# A nanobody at the surface of an Rrf2 family regulator

The target is an Rrf2 family transcriptional regulator from Raoultibacter, or possibly one domain of it. The site spans a helix end, two strands and neighboring loops, and the binder is a 113-residue nanobody.

Target sequence: MRIKATIDYAIRAVLYLAVKGEQCSSREISEAMHIPRDLLVQIAIRLRQASILAAQSGKYGGYSLMKKPADITLYDVVSAMEDEPALPGQDSFCEVTDKGAAELVVGTYQMLQTGLEKSLASTTIEQIAEKKAIPQPEFATA

Starting nanobody: QVQLQESGGGLVQPGGSLRLSCAASGTIDDYYAMGWYRQAPGKERELVASINYRGIKDYAESVEGRFTISRDNVKNTLYLQMNSLKPEDTAMYYCRDFKTNSWGQGTQVTVSS

Folding the sequences together gives this model.
């Protein structure tokens, strides 16, 4: 399983800003974190819409975090970059004729999706930036 | 929970000034991020000014040099000083707290002769 490239780059950008604790240019972030500059601009638009980044215009402009690193979770960053759940939902199985089997698969995916979301929501940007212990994944139970 | 109430809007001539206030009820961190948005009729709500958790202020290009965001942590109040007002500044202005994602009800600013 691989993390989508735009999610990886978004996490890199947010972590860099958290470590620096100040406004950084797109060039600085791109060079420091090895993120394609054009892609960083597109990622930043989404992170601004999610109120994770602030952007300052002008020749001395750049990016800064909107919120404290302690108030930004991995779930917030992933959600800003992703429109769809990682796992298929109930709608993907509406045409399955064996309804009992469909319920088992849907229930399993819901449990795994909830566990993933809970794990992401329990990990803050502050924890990662300060190299603190990251909470272990926890799966939802039925 | 944070409750936000904007005030200070009104009718003003071009070139005039207004100061908007956003009173917060409840407890707000001294370093927390807040901002002002505006929405003109038929347009999407847009960010006007923000102050992030470290106190870094950000302004929309259309208001830079004319508007000043500030906050008073003793009164739990966010301000927007609006100078050199133009007709295109006419909008409903909203206060937002980014930690709780809370919005105020808005205050109308109308700039016309």
């Amino acid at each position: 399983m691989r993390i989508k490239a735009t999610i990886d780059y978004a996490i890199r950008a947010v972590l860099y800003l958290a470590v620096k604790g100040e406004q950084c240019s797109s060039r600085e972030i791109s060079e420091a974190m090895h993120i394609p500059r054009d892609l960083l601009v597109q990622i930043a638009i989404r992170l601004r819409q999610a109120s994770i980044l602030a952007a300052q215009s002008g020749k001395y402009g750049g990016y800064s975090l909107m919120k404290k690193p302690a108030d930004i979770t991995l779930y917030d960053v992933v959600s800003a970059m992703e429109d769809e759940p990682a796992l298929p939902g109930q709608d993907s199985f509406c045409e399955v004729t064996d309804k009992g089997a469909a319920e088992l698969v849907v229930g399993t995916y819901q449990m795994l999706q909830t566990g993933l979301e809970k794990s992401l929501a329990s990990t803050t940007i502050e924890q990662i930036a300060e190299k603190k212990a990251i909470p272990q994944p926890e799966f939802a139970t039925a | 929970q944070v409750q936000l109430q904007e005030s200070g809007g009104g009718l003003v001539q071009p070139g005039g000034s207004l100061r908007l206030s956003c009173a917060a009820s409840g407890t707000i961190d001294d370093y927390y991020a807040m901002g002002w948005y505006r929405q003109a009729p038929g347009k999407e709500r847009e960010l006007v000014a923000s102050i992030n958790y470290r106190g870094i202020k950000d302004y929309a290009e259309s208001v830079e040099g004319r508007f000043t965001i500030s906050r008073d942590n003793v009164k739990n109040t966010l301000y927007l000083q609006m100078n050199s007002l133009k007709p295109e500044d006419t909008a409903m202005y909203y206060c937002r707290d980014f930690k709780t994602n809370s919005w105020g009800q808005g205050t109308q600013v109308t700039v016309s002769s």

All structures here are computed, and every effect on binding comes from calculation rather than experiment. Numbering runs sequentially along each chain, with no antibody scheme. Each round mutates the running best and is compared with it.

## CDR2 and CDR3 around the target's Met66

Round 1 changes serine 50 to alanine and aspartate 58 to isoleucine, both in CDR2. The serine lies against the target's Met66 and the aspartate against its Ala55. The variant is expected to be a much weaker binder. It has no reliable modelled pose, and this round alone cannot say which mutation is responsible.

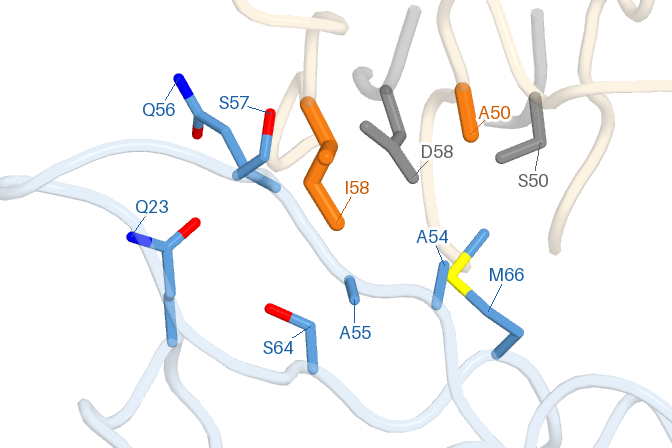
Serine 50 to alanine and aspartate 58 to isoleucine near target Ala55 and Met66, with old side chains gray, new ones orange and target residues blue. Each close-up shows one of several predicted models, with close polar atoms joined by dashes; only those that persist from model to model count as bonds in the text.

Round 2 turns phenylalanine 98 to aspartate in CDR3, where the ring rests on the target's Ser51, Met66 and Lys67. The mutation is predicted to be strongly deleterious, leaving the pose uncertain. Despite the nearby lysine, a carboxylate is probably costly to bury beside a methionine.

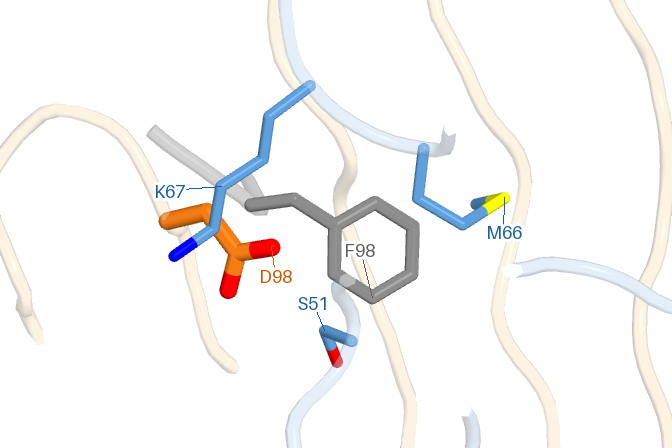
Phenylalanine 98 to aspartate beside target Ser51, Met66 and Lys67.

Round 3 pairs isoleucine 28 to threonine in CDR1 with isoleucine 56 to valine in CDR2. The first isoleucine has no lasting target contact, and the second only grazes the target's Gln23 and Ser64. The pair outperforms in silico and becomes the running best. Thr28 still makes no steady contact, while Val56 settles against the target's Gln56. The shorter branch may fit more neatly, but neither mutation is tested alone.

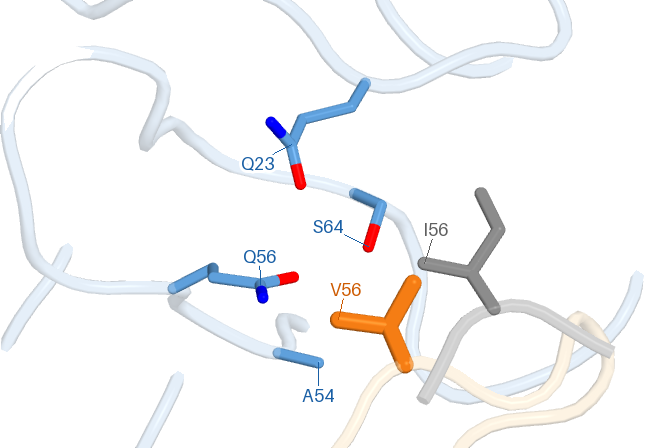
Isoleucine 56 to valine near target Gln23, Gln56 and Ser64.

Round 4 changes serine 50 to threonine, against the target's Met66, and valine 56 to phenylalanine, against its Gln56. Together they are predicted to be neutral and are not kept. Thr50 still meets the methionine, and Phe56 spreads over target Gln23, Ala54, Ala55 and Gln56. Broader contact need not improve a design, though opposing effects could be cancelling.

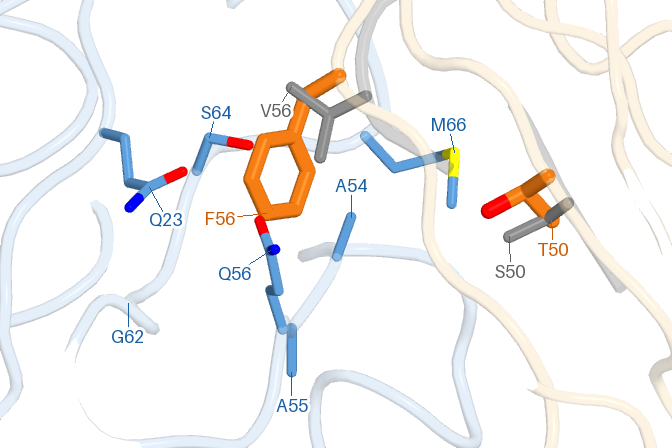
Serine 50 to threonine and valine 56 to phenylalanine near target Gln23, Gln56 and Met66.

Round 5 mutates aspartate 58 to leucine. In the running best, the aspartate forms a salt bridge with the target's Arg48, rests on its Ala55 and hydrogen-bonds to that alanine's backbone. The variant is a far poorer predicted binder, with no dependable pose. Leucine is similar in shape but can make neither polar interaction, which probably explains the loss.

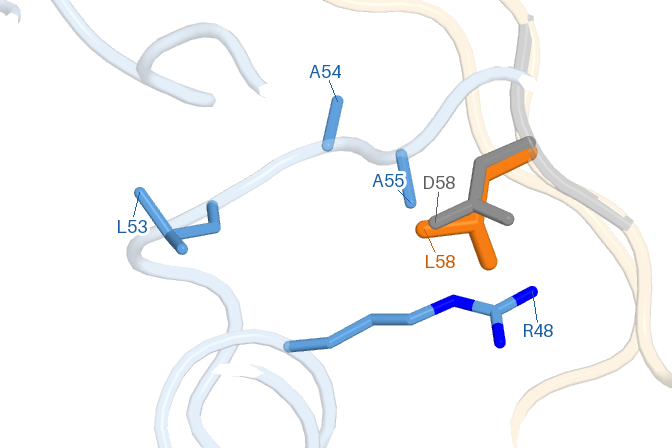
Aspartate 58 to leucine, laid onto the earlier design's pose, near target Arg48 and Ala55.

Round 6 combines serine 50 to alanine with phenylalanine 98 to isoleucine. Both old residues touch the target's Met66, and the ring also reaches its Ser51 and Lys67. This design is expected to be a much stronger binder and takes over as the running best. Both new residues meet the methionine, Ile98 retains the lysine but leaves the serine, and the binder's Asp58 gains contact with target Ala54. Compact nonpolar groups seem to suit this patch, although the credit cannot be divided. Since Ala50 is tolerated here, replacing Asp58 looks like the problem in round 1.

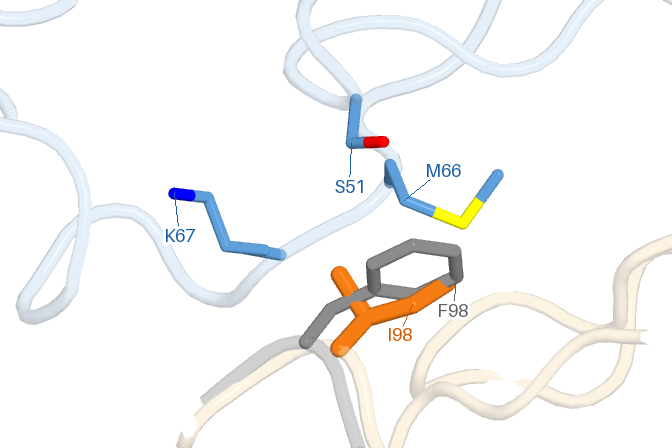
Phenylalanine 98 to isoleucine beside target Ser51, Met66 and Lys67.

Round 7 takes isoleucine 98 to tryptophan, at its contact with the target's Met66 and Lys67. The variant underperforms badly in silico. The indole keeps both partners and adds packing and a hydrogen bond with target Ser51. However, the binder's Arg96 loses its own bond to that serine, and its Lys99 leaves target Asp71. The bulky ring appears to displace its CDR3 neighbors.

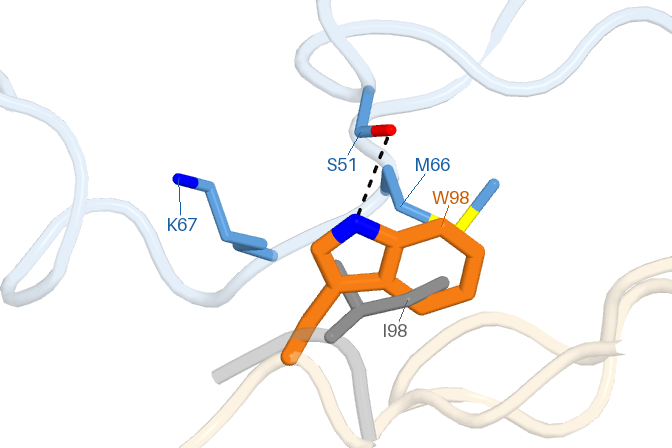
Isoleucine 98 to tryptophan beside target Ser51, Met66 and Lys67.

## The target's strands and the adjoining loop

Round 8 trims lysine 57 to alanine in CDR2, where the lysine only brushes the target's Ala55 and Gln56. The mutation is predicted to be neutral and is set aside. The backbone of Ala57 hydrogen-bonds to target Gln56, while the binder's Tyr53 loses packing on target Met66. The lysine side chain seems to contribute little.

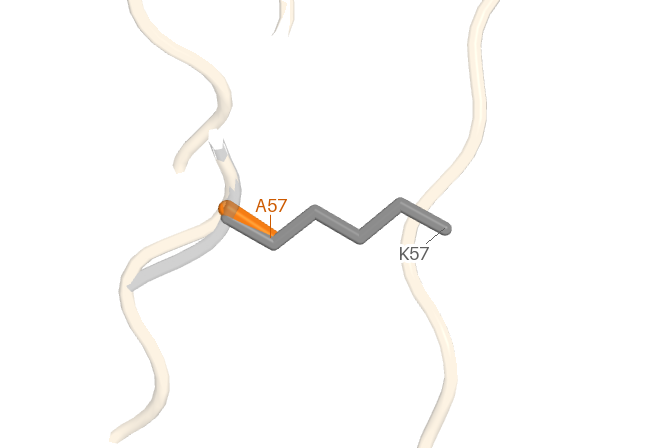
Lysine 57 to alanine, with no target residue near enough to be drawn.

Round 9 changes arginine 54 to leucine and aspartate 58 to glycine. The arginine hydrogen-bonds to the backbone of target Gly21, and the aspartate engages target Arg48, Ala54 and Ala55. The result is a much poorer predicted binder. Leu54 lies on target Gly21 and Glu22, but Gly58 scarcely reaches the target, and the binder's Tyr59 loses its backbone bond to Arg48. Removing the carboxylate is a likely cause, as in round 5, though the arginine may matter too.

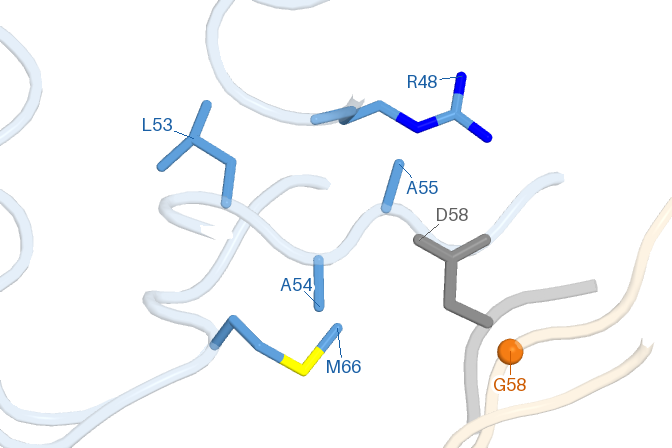
Aspartate 58 to glycine near target Arg48, Ala54 and Ala55.

Round 10 enlarges alanine 33 to tryptophan, at a CDR1 position touching the target's Met66. The variant is expected to be a far weaker binder. Trp33 reaches target Ala54 as well as Met66, but the binder's Ala50 and Asn52 both lose the methionine, and Asn52 loses its bond to the backbone of target Leu65. The ring probably wedges CDR2 away.

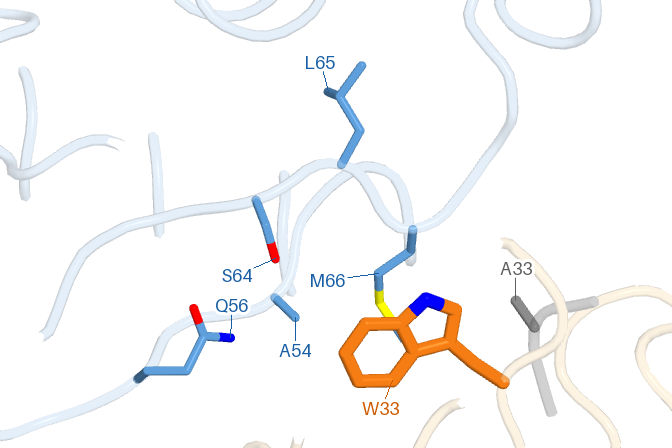
Alanine 33 to tryptophan near target Ala54, Leu65 and Met66.

Round 11 makes two CDR2 mutations, asparagine 52 to tryptophan and tyrosine 53 to asparagine. The asparagine hydrogen-bonds to target Ser64 and the Leu65 backbone, and touches Met66. The tyrosine lies along target Leu65 to Lys68, with a backbone-to-backbone bond to Met66. The pair is predicted to be highly deleterious, and no convincing pose emerges. Lost hydrogen bonds, crowding and lost aromatic packing could each contribute.

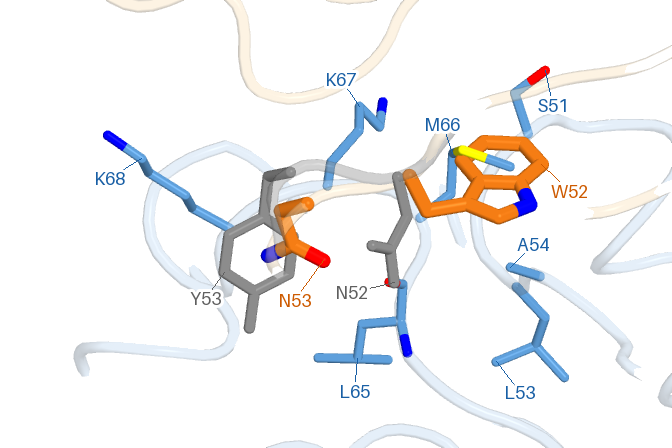
Asparagine 52 to tryptophan and tyrosine 53 to asparagine, laid onto the earlier design's pose, near target Leu65, Met66, Lys67 and Lys68.

Round 12 changes alanine 50 to phenylalanine, directly against the target's Met66. The variant underperforms severely in silico and cannot be placed with confidence. A position that accommodates serine, threonine and alanine apparently lacks room for a ring.

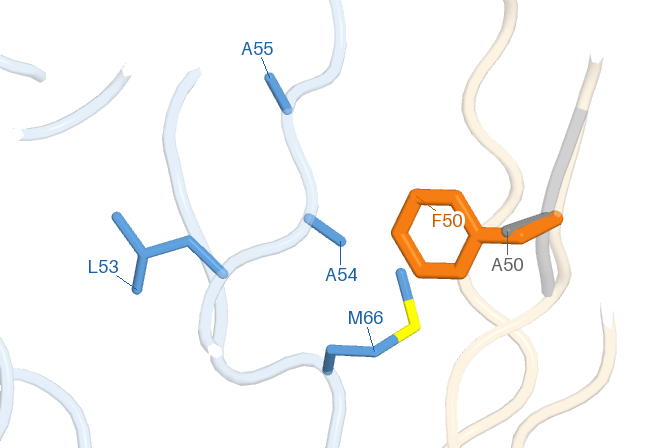
Alanine 50 to phenylalanine, laid onto the earlier design's pose, near target Ala54 and Met66.

Round 13 couples tyrosine 53 to leucine with isoleucine 98 to phenylalanine. The tyrosine covers target Leu65 to Lys68, and the isoleucine meets target Met66 and Lys67. This is a far poorer predicted binder, again without a trustworthy pose. Earlier designs hold a pose with Phe98, which casts suspicion on losing the flat tyrosine ring, but the effects are not separated.

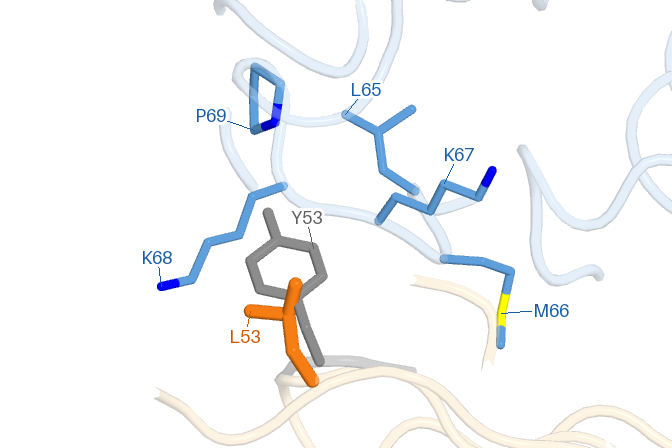
Tyrosine 53 to leucine beside target Leu65, Met66, Lys67 and Lys68.

## CDR1 and CDR3 from the target's Gln49 to Asp71

Round 14 replaces another contact with the target's Met66, changing alanine 33 to methionine. The variant is expected to be a weaker binder. Met33 lies on target Lys67 instead, and the binder's Ile98 loses that lysine. Binder Asp30 gains a salt bridge to target Lys68, and binder Tyr31 a hydrogen bond to target Asp71, but these do not compensate. As with tryptophan, the longer side chain seems to crowd its neighbors.

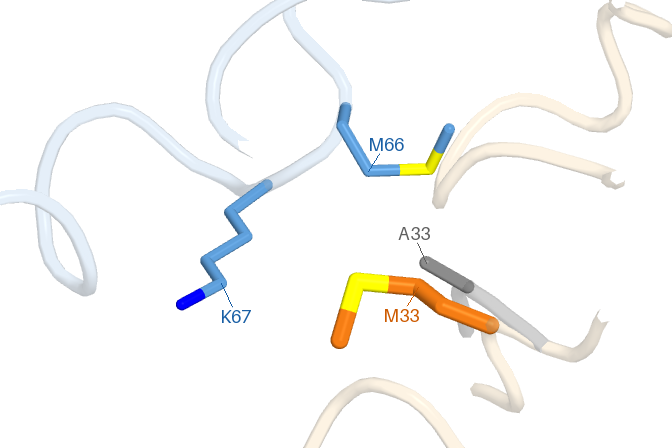
Alanine 33 to methionine beside target Met66 and Lys67.

Round 15 shortens isoleucine 98 to alanine, where the isoleucine rests on target Met66 and Lys67. The mutation is predicted to be beneficial and enters the running best. Ala98 still touches the methionine, and its backbone now hydrogen-bonds to the lysine. The binder's Tyr31 gains target Lys67 and Asp71, and its framework Tyr37 bonds to the backbone of target Gln49, although its Arg96 loses the bond to target Ser51. A small nonpolar residue probably lets the surfaces approach more closely without burying a charge.

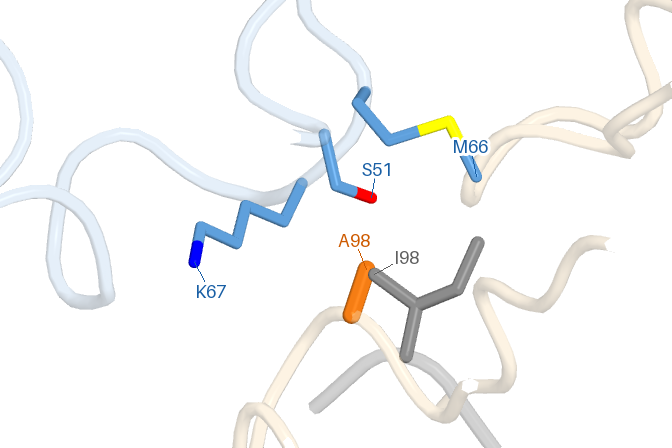
Isoleucine 98 to alanine near target Ser51, Met66 and Lys67.

Round 16 changes arginine 96 to glycine in CDR3. The arginine now hydrogen-bonds to the backbone of target Gln49 and Ala50 and leans on target Ser51. The variant underperforms in silico. Gly96 makes no steady contact, and the binder's Tyr31 loses interactions with target Lys67, Lys68 and Asp71. The arginine plausibly caps exposed carbonyls at the helix end and steadies the nearby loops.

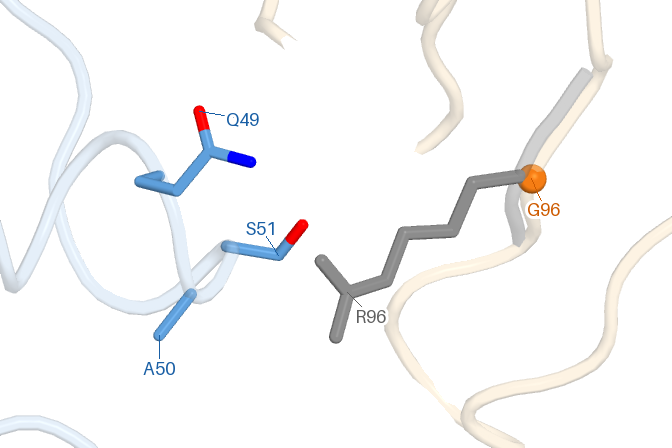
Arginine 96 to glycine near target Gln49, Ala50 and Ser51.

Round 17 joins alanine 33 to proline with tyrosine 53 to aspartate. The alanine touches target Met66, while the tyrosine bonds to that residue's backbone and covers target Leu65, Lys67 and Lys68. The design is expected to be a much weaker binder. Pro33 meets target Met66 and Lys67, but Asp53 holds no steady contact, and the binder's Ala50 loses the methionine. New hydrogen bonds elsewhere do not make up the difference. Losing the ring is a plausible cause, though proline may share the blame.

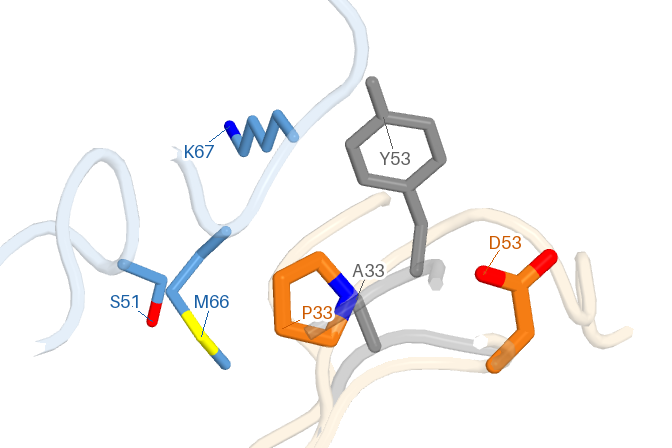
Alanine 33 to proline and tyrosine 53 to aspartate, with the old binder laid onto the new pose, near target Ser51, Met66 and Lys67.

Round 18 turns tyrosine 31 to glutamate in CDR1. The tyrosine lies across target Lys67, Lys68 and Asp71, hydrogen-bonding to Asp71 and the Lys68 backbone. The mutation is predicted to be neutral, so the tyrosine stays. Glu31 packs against target Lys68 and forms a salt bridge with it, which may offset the lost contacts.

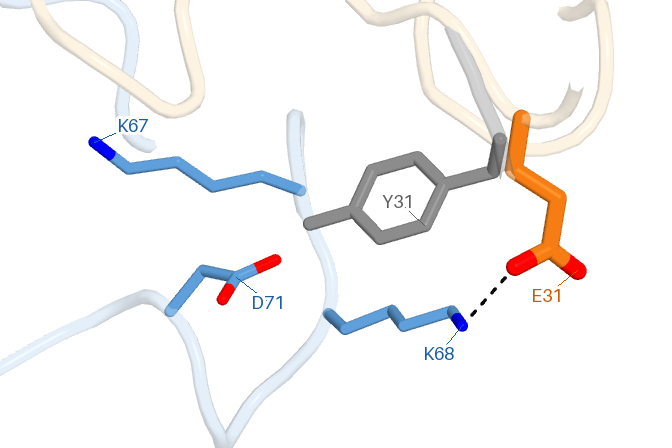
Tyrosine 31 to glutamate beside target Lys67, Lys68 and Asp71.

## The whole interface

The best design comes from round 15 and carries isoleucine 28 to threonine, serine 50 to alanine, isoleucine 56 to valine and phenylalanine 98 to alanine. It is a far better predicted binder than the starting nanobody, with a confidently modelled interface.

Final nanobody: QVQLQESGGGLVQPGGSLRLSCAASGTTDDYYAMGWYRQAPGKERELVAAINYRGVKDYAESVEGRFTISRDNVKNTLYLQMNSLKPEDTAMYYCRDAKTNSWGQGTQVTVSS

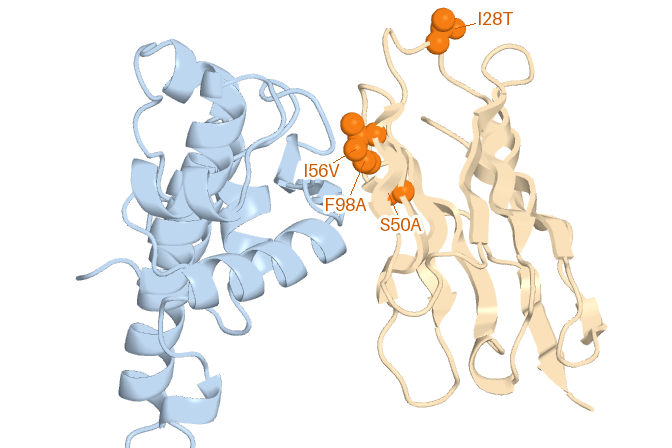
The final complex, with the target pale blue, the binder pale orange and side chains that differ from the start as orange spheres.

The predictions favor small, uncharged side chains around the target's Met66, with alanine at binder positions 33, 50 and 98. Around that center, they favor binder Asp58 for target Arg48 and the Ala55 backbone, and binder Arg96 for the backbone at the helix end. They also support keeping the binder's Asn52 for hydrogen bonds to target Ser64 and Leu65, and its Tyr53 for packing along the lysine-bearing loop, although these two are only changed in paired mutations. Binder positions 31, 56 and 57 appear more permissive. The changes to avoid are added bulk beside the methionine, an acid at position 98, and loss of the charged side chains at 58 and 96.